# Fitting a nanobody to a helix-and-strand surface of FabG

A surface that mixes arginines and aspartates with nonpolar side chains poses a double problem: a binder must cover the greasy groups while leaving the charged ones either paired or in water. Here that surface belongs to 3-oxoacyl-[acyl-carrier-protein] reductase FabG from the Klebsiella/Raoultella group, and the binder is a 122-residue nanobody. All structures and binding effects are computed rather than measured, so they may be mistaken.

Target sequence, which may be only part of the protein: MSFQHKVAIVTGSTAGIGEVVAEQLHQAGARVIVVGRSREQAERKAKSLSADGRTAAGIACDVSQPEQVRRMIDEVVSRFGRLDLCG

Starting nanobody: QVQLVESGGGSVQAGGSLRLSCAASGSISSFSSMGWYRQAPGKQRELVAAIFSNGITRYADFVKGRFTISRDNAKNTVYLQMNSLKPEDTAVYYCKATRERDPGSFEVDHYWGQGTQVTVSS

Numbering is sequential along each chain and follows no antibody scheme. Each step makes one or more swaps in the parent sequence, meaning the best nanobody so far.

## CDR2, CDR3 and the target helix

Step 1 is p.Ile56Asn, in CDR2, and its predicted affinity is higher than that of the starting nanobody. Neither side chain keeps a lasting contact with FabG, so the contacts do not explain the gain. Asn56 enters the parent sequence.

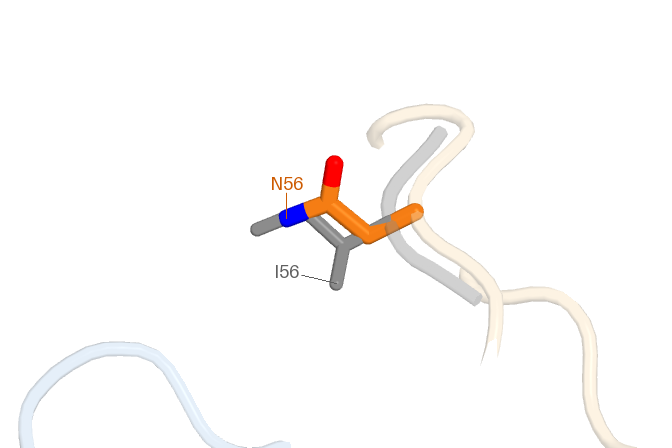
The p.Ile56Asn site, with the old side chain gray and the new one orange; target residues, blue in close-ups, are too distant to be drawn here. Only one of the repeated predictions is pictured each time, with dashes for its possible hydrogen bonds; only those that persist from model to model count as bonds in the text.

Step 2, p.Arg58Ile + p.His110Lys, is predicted to bind far less strongly. In the parent, CDR2's Arg58 rests against target Ile73 and forms a salt bridge with Asp74, while CDR3's His110 meets target Arg79. The variant cannot be placed reliably on FabG. Removing a partner for Asp74 or bringing lysine near Arg79 could each hurt, and both swaps are dropped.

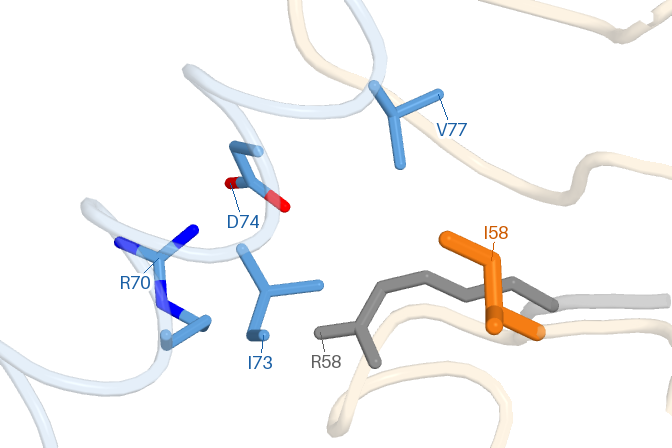
The p.Arg58Ile swap beside target Arg70, Ile73, Asp74 and Val77.

In step 3, the p.Ser105Trp form grips the target less tightly in the model. This CDR3 position keeps its backbone hydrogen bond to target Arg31. The indole adds packing against target Arg54, and binder Leu47 reaches target Asp74. These additions leave the loss unexplained, though fitting a bulky ring into the loop may carry a cost. Ser105 stays.

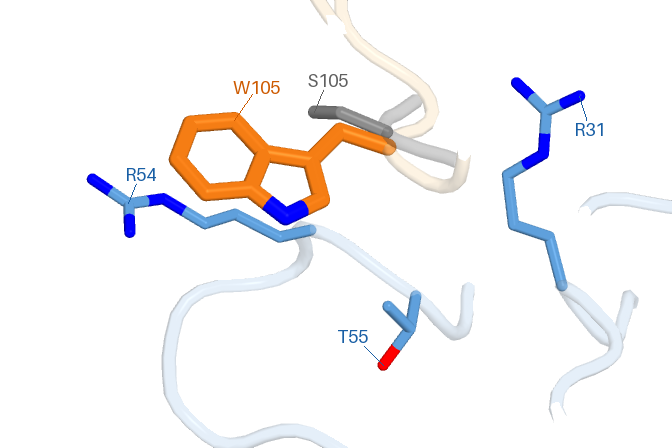
The p.Ser105Trp swap with target Arg31, Arg54 and Thr55.

Step 4 makes p.Arg58His, whose computed affinity exceeds the parent's. Histidine trades the salt bridge with target Asp74 for a hydrogen bond, keeps the contact with Ile73 and adds Val77. In the binder framework, Tyr37 now touches and hydrogen-bonds to target Ser78, and Leu47 meets target Asp74. A compact polar ring may let the helix settle closer to the nanobody. His58 is carried forward.

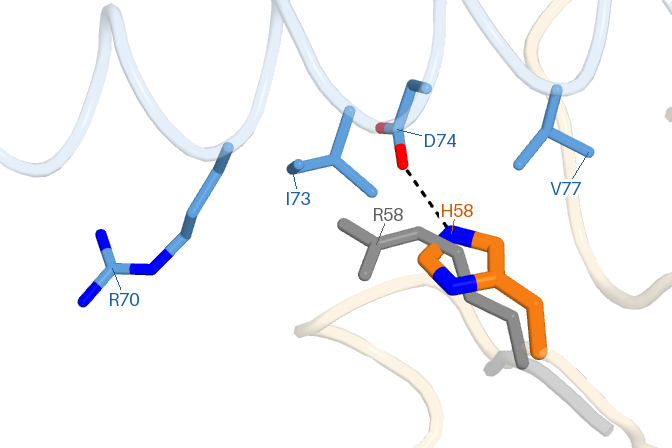
The p.Arg58His swap among target Arg70, Ile73, Asp74 and Val77.

Step 5, p.Phe52Leu + p.Thr98Met, is expected to bind more strongly. In CDR2, Phe52 touches target Val77, Gly81 and Arg82, whereas leucine keeps only Arg82. In CDR3, Thr98 meets just target Gly81, whereas the longer, flexible methionine lies along Ser78, Arg79, Phe80 and Gly81 at the helix end. Neither swap can be credited alone, and both join the parent sequence.

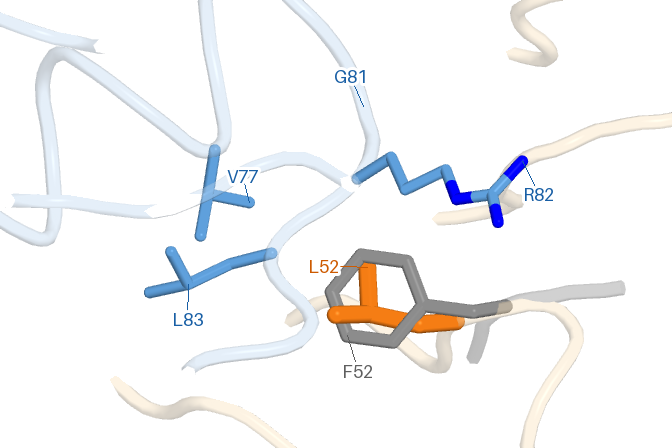
The p.Phe52Leu swap with target Val77, Gly81, Arg82 and Leu83.

In step 6, the p.His58Phe form has a weaker predicted grip. Phenylalanine still covers target Ile73 and Val77 and also reaches Leu83, but it cannot make histidine's hydrogen bond to Asp74. Extra nonpolar contact apparently does not repay the loss of that polar partner, so His58 remains.

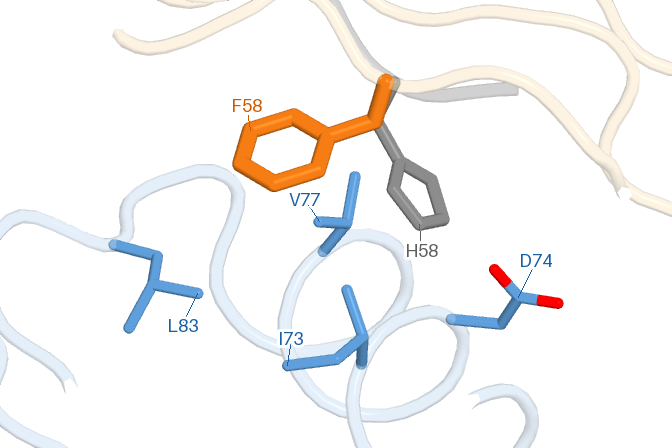
The p.His58Phe swap against target Ile73, Asp74, Val77 and Leu83.

Step 7 combines p.His58Phe + p.Ser105Glu, and modelled affinity is lower than the parent's. Phe58 again touches target Ile73 and Val77 without bonding to Asp74. Glu105 keeps the backbone bond to target Arg31 and leans on Arg54, while binder Asp102 loses its salt bridge to that arginine. Since phenylalanine is unfavorable alone, glutamate's share is unclear. Neither is kept.

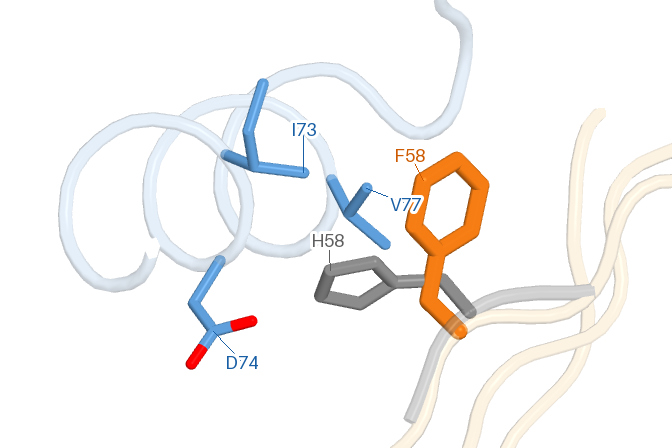
The p.His58Phe swap near target Ile73, Asp74 and Val77.

## The target strands and neighboring loops

Step 8, p.Phe106Ser, is predicted to bind far less strongly. From CDR3, Phe106 nestles among the target's strand residues Val7, Arg31, Val32, Ile33, Ala56 and Ala57, loop residues Arg54 and Thr55, and helix residue Phe80. Its backbone also hydrogen-bonds to that of Arg54. With serine, no dependable binding arrangement emerges, plausibly because a small polar group cannot fill this largely nonpolar pocket. Phe106 stays.

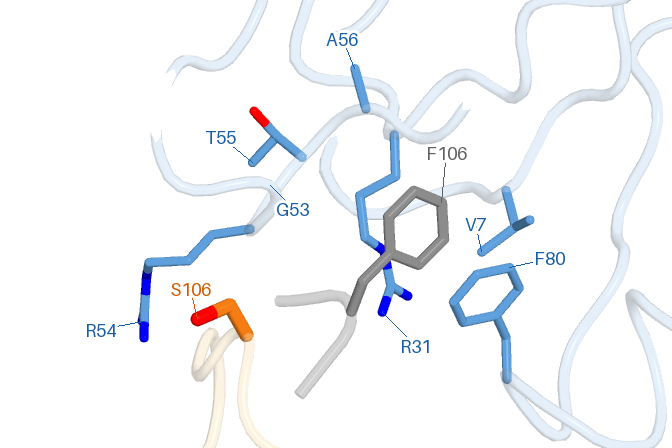
The p.Phe106Ser variant laid onto the parent's pose, with target Val7, Arg31, Arg54, Ala56 and Phe80 among the residues drawn.

In step 9, the p.Ser32Tyr form is modelled to hold FabG less tightly. Ser32, in CDR1, only grazes target Phe80 and Gly81. Tyrosine hydrogen-bonds to the Phe80 backbone, and binder Ser53 gains contact with target Arg82, but binder Met98 loses target Ser78 and Arg79. The new bond seems to come at the expense of the neighboring fit, and the swap is dropped.

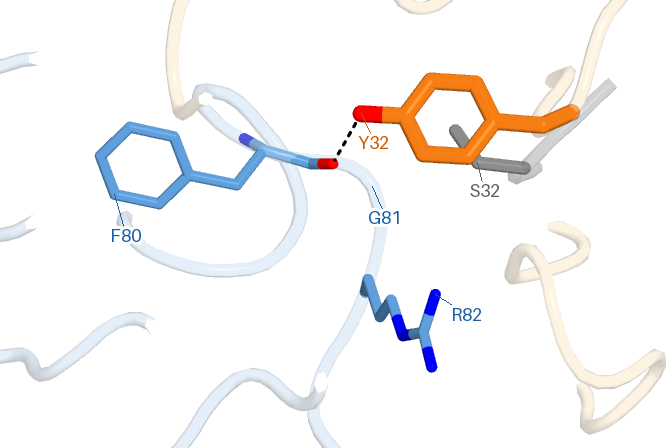
The p.Ser32Tyr swap beside target Phe80, Gly81 and Arg82.

Step 10 is p.Asp102Lys, in CDR3, and predicted affinity is about the same as the parent's. A salt bridge with target Arg54 gives way to two positive charges close together. The pair may be exposed enough for water to screen both attraction and repulsion. The parent sequence keeps Asp102.

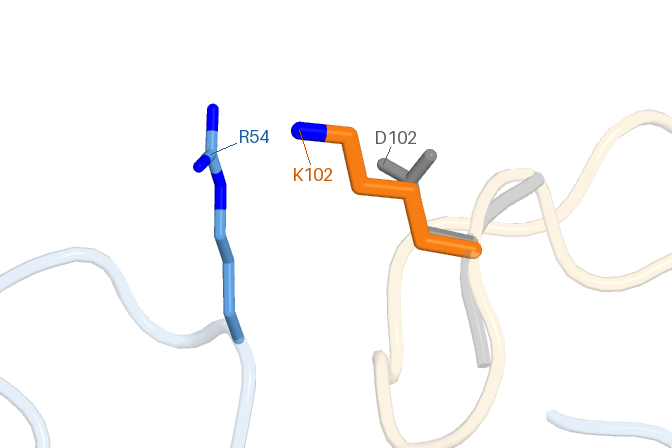
The p.Asp102Lys swap next to target Arg54.

Step 11, p.Phe106Val, is expected to bind much more weakly. Valine retains the backbone bond to target Arg54 and still touches Arg31, Arg54, Thr55, Ala56 and Phe80, but falls short of Val7, Val32, Ile33 and Ala57. Binder Pro103 and Ser105 gain hydrogen bonds to target Arg54, while binder His58 loses target Ile73. Being nonpolar appears insufficient without the ring's reach, and valine is rejected.

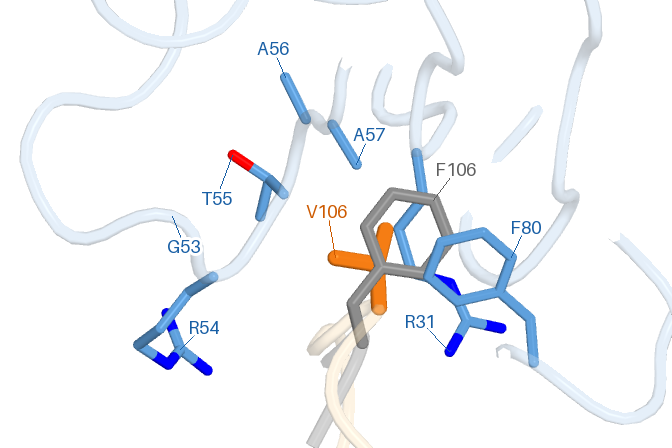
The p.Phe106Val swap with target Arg31, Gly53, Arg54, Thr55, Ala56, Ala57 and Phe80.

## Along the helix to target Gly81

In step 12, the p.Met98Ile form is predicted to grip about as tightly as the parent. The shorter, branched isoleucine keeps target Phe80 and Gly81 but gives up Ser78 and Arg79. This suggests that methionine's extra reach matters little, and that losing it does not by itself explain step 9. Met98 is retained.

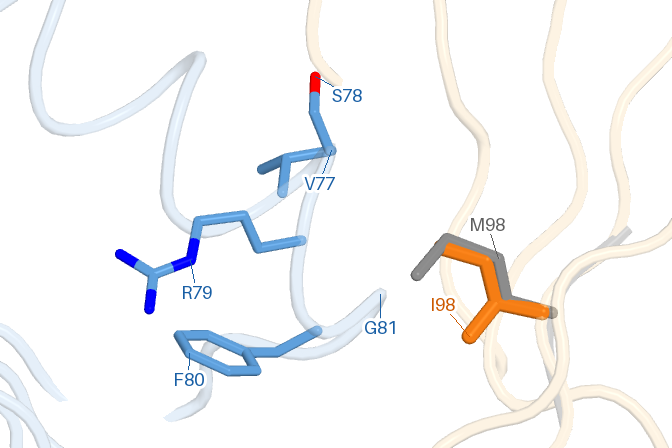
The p.Met98Ile swap along target Val77, Ser78, Arg79, Phe80 and Gly81.

Step 13 makes p.Ser33Pro, in CDR1, and computed affinity falls far below the parent's. Both residues touch target Gly81, although binder His58 loses target Ile73 in the variant. That hardly accounts for so large a drop. Proline restricts the backbone and removes its amide hydrogen, so it may distort the loop. Ser33 stays.

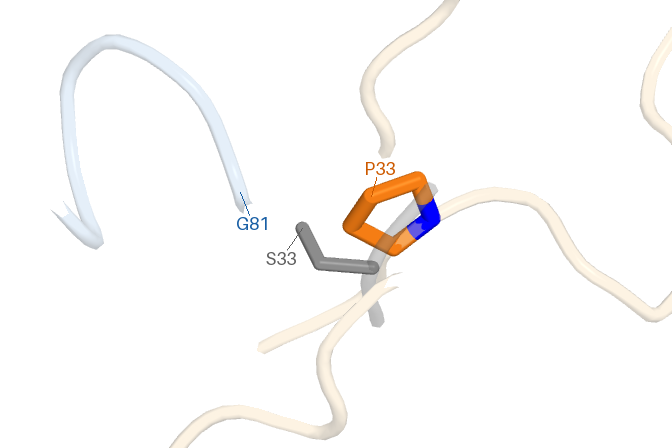
The p.Ser33Pro swap beside target Gly81.

Step 14, p.His58Arg + p.Met98Thr, is expected to bind about as strongly as the parent. Arg58 loses target Val77, keeps Ile73 and restores the Asp74 salt bridge. It also bonds to the backbone of target Arg70, close to that residue's positive charge, and the backbone of binder Tyr59 gains a bond to Arg70 too. Thr98 only brushes target Ser78 and Gly81.

Given step 4, the tie suggests that histidine's advantage over arginine depends on the surrounding residues. Both offer target Asp74 a polar partner. The parent sequence is unchanged.

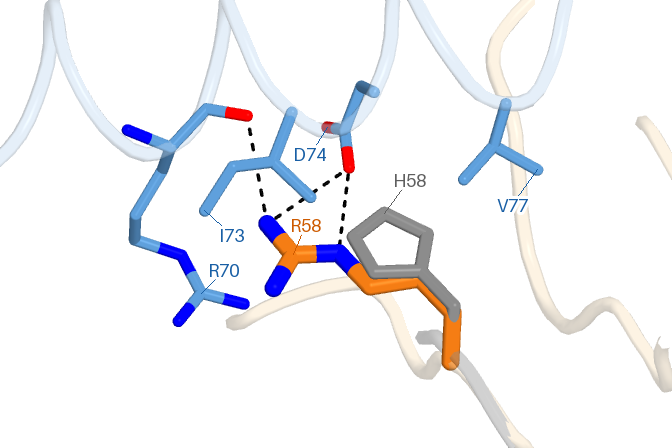
The p.His58Arg swap with target Arg70, Ile73, Asp74 and Val77.

In step 15, the p.Met98Lys + p.Ser105Thr form has a far weaker modelled grip. The parent's Met98 lies over the helix end and its Ser105 backbone bonds to target Arg31, but the variant's placement is too uncertain to assign contacts. Lysine may be repelled by target Arg79, or branched threonine may strain CDR3. The effects cannot be separated, and both swaps are discarded.

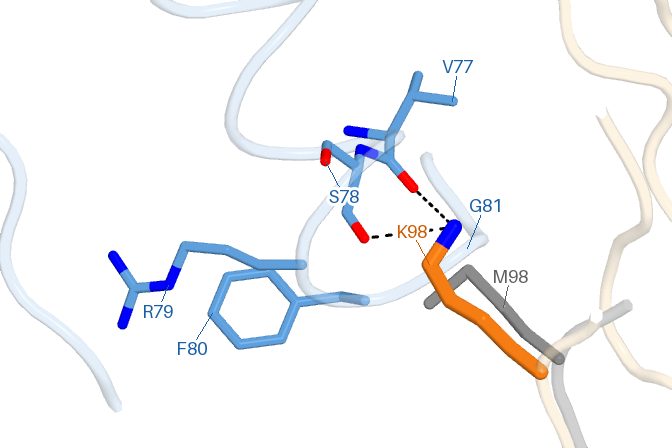
The p.Met98Lys swap near target Val77, Ser78, Arg79, Phe80 and Gly81.

## Around target Arg31

Step 16 is p.Glu100Val, in CDR3, with a predicted affinity far lower than the parent's. Glu100 forms a salt bridge with target Arg31, which valine cannot do, and the variant finds no convincing position on FabG. Because Arg31 also borders binder Phe106, this charge pair may help organize the pocket, which could explain the contrast with the tolerant position 102. Glu100 remains.

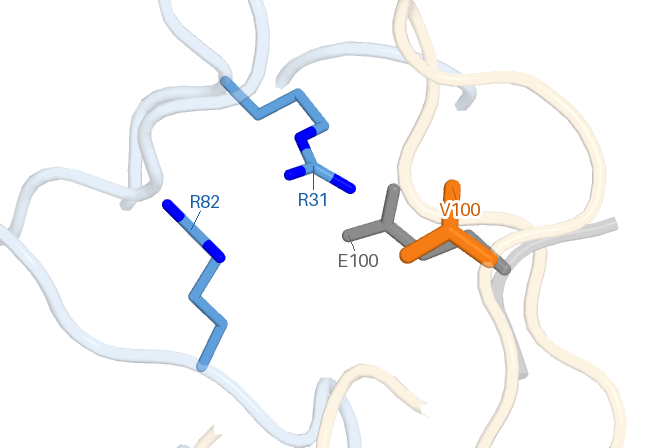
The p.Glu100Val swap with target Arg31 and Arg82.

Step 17, p.His58Tyr + p.Glu100Pro, is computed to bind much less strongly. Tyr58 covers target Ile73 and Val77 but lacks the bond to Asp74. Pro100 gives up the bridge to target Arg31 and makes no persistent contact. Both losses echo earlier steps, though their shares here are unknown. Neither swap is carried forward.

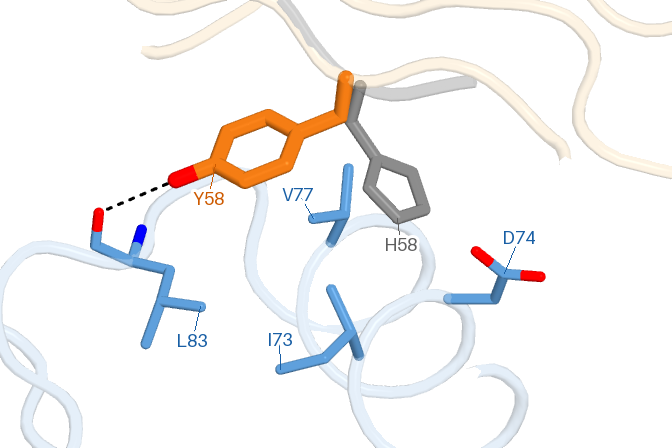
The p.His58Tyr swap against target Ile73, Asp74, Val77 and Leu83.

In step 18, the p.Ser105Val + p.Phe106Gly form is predicted to hold the target far less tightly. No trustworthy arrangement of the complex results. Glycine removes the ring from the pocket, a likely cause given steps 8 and 11, while valine might also disturb the backbone bond from position 105 to target Arg31. The parent sequence stands.

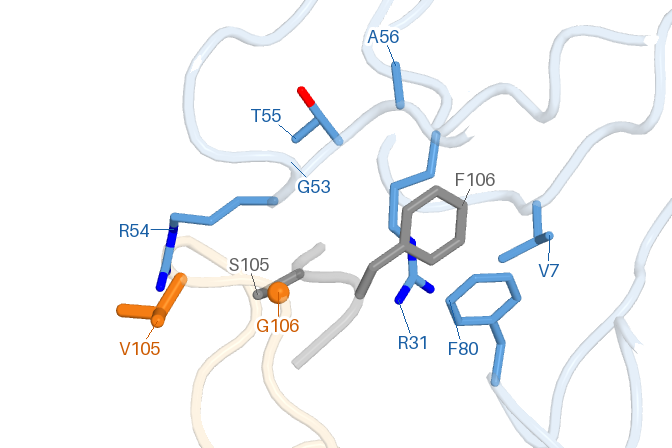
The p.Ser105Val + p.Phe106Gly variant laid onto the parent's pose, with target Val7, Arg31, Arg54, Ala56 and Phe80 among the residues drawn.

## The whole interface

The best design is the one from step 5, carrying p.Phe52Leu + p.Ile56Asn + p.Arg58His + p.Thr98Met. It is predicted to bind far better than the starting nanobody, with moderate confidence in the modelled interface.

Final nanobody: QVQLVESGGGSVQAGGSLRLSCAASGSISSFSSMGWYRQAPGKQRELVAAILSNGNTHYADFVKGRFTISRDNAKNTVYLQMNSLKPEDTAVYYCKAMRERDPGSFEVDHYWGQGTQVTVSS

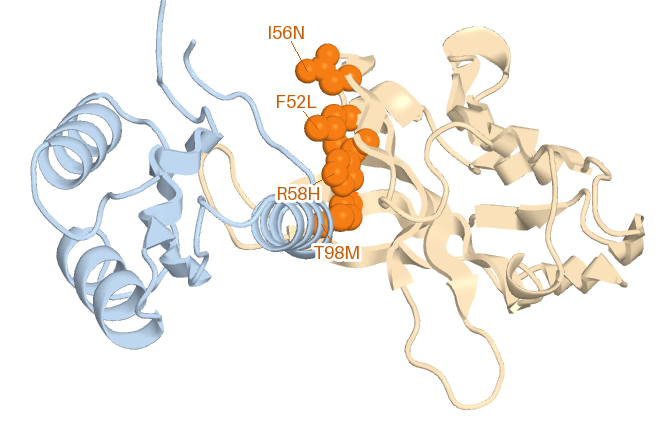
The final complex, with FabG pale blue, the nanobody pale orange and side chains that differ from the start as orange spheres.

The predictions favor a binder anchored by a large aromatic side chain at position 106, reaching target Val7, Val32 and Ile33, with an acidic residue at 100 paired to target Arg31. Along the helix, they favor a residue at 58 that both covers target Ile73 and bonds to Asp74, as histidine and arginine do. In the best design, framework residues Tyr37, Leu47 and Asp61 support this contact at target Ser78, Asp74 and Arg70, respectively.

On the binder, methionine and isoleucine serve about equally at 98, Leu52 is favored as part of a pair with Met98, and Asn56 helps without an evident contact. Charge at 102 matters little. The predictions argue against shrinking Phe106, removing the acid at 100 or leaving target Asp74 without a polar partner at 58. They also prefer the binder's small serines to tyrosine at 32, proline at 33 or tryptophan at 105, even where the larger residue adds contacts.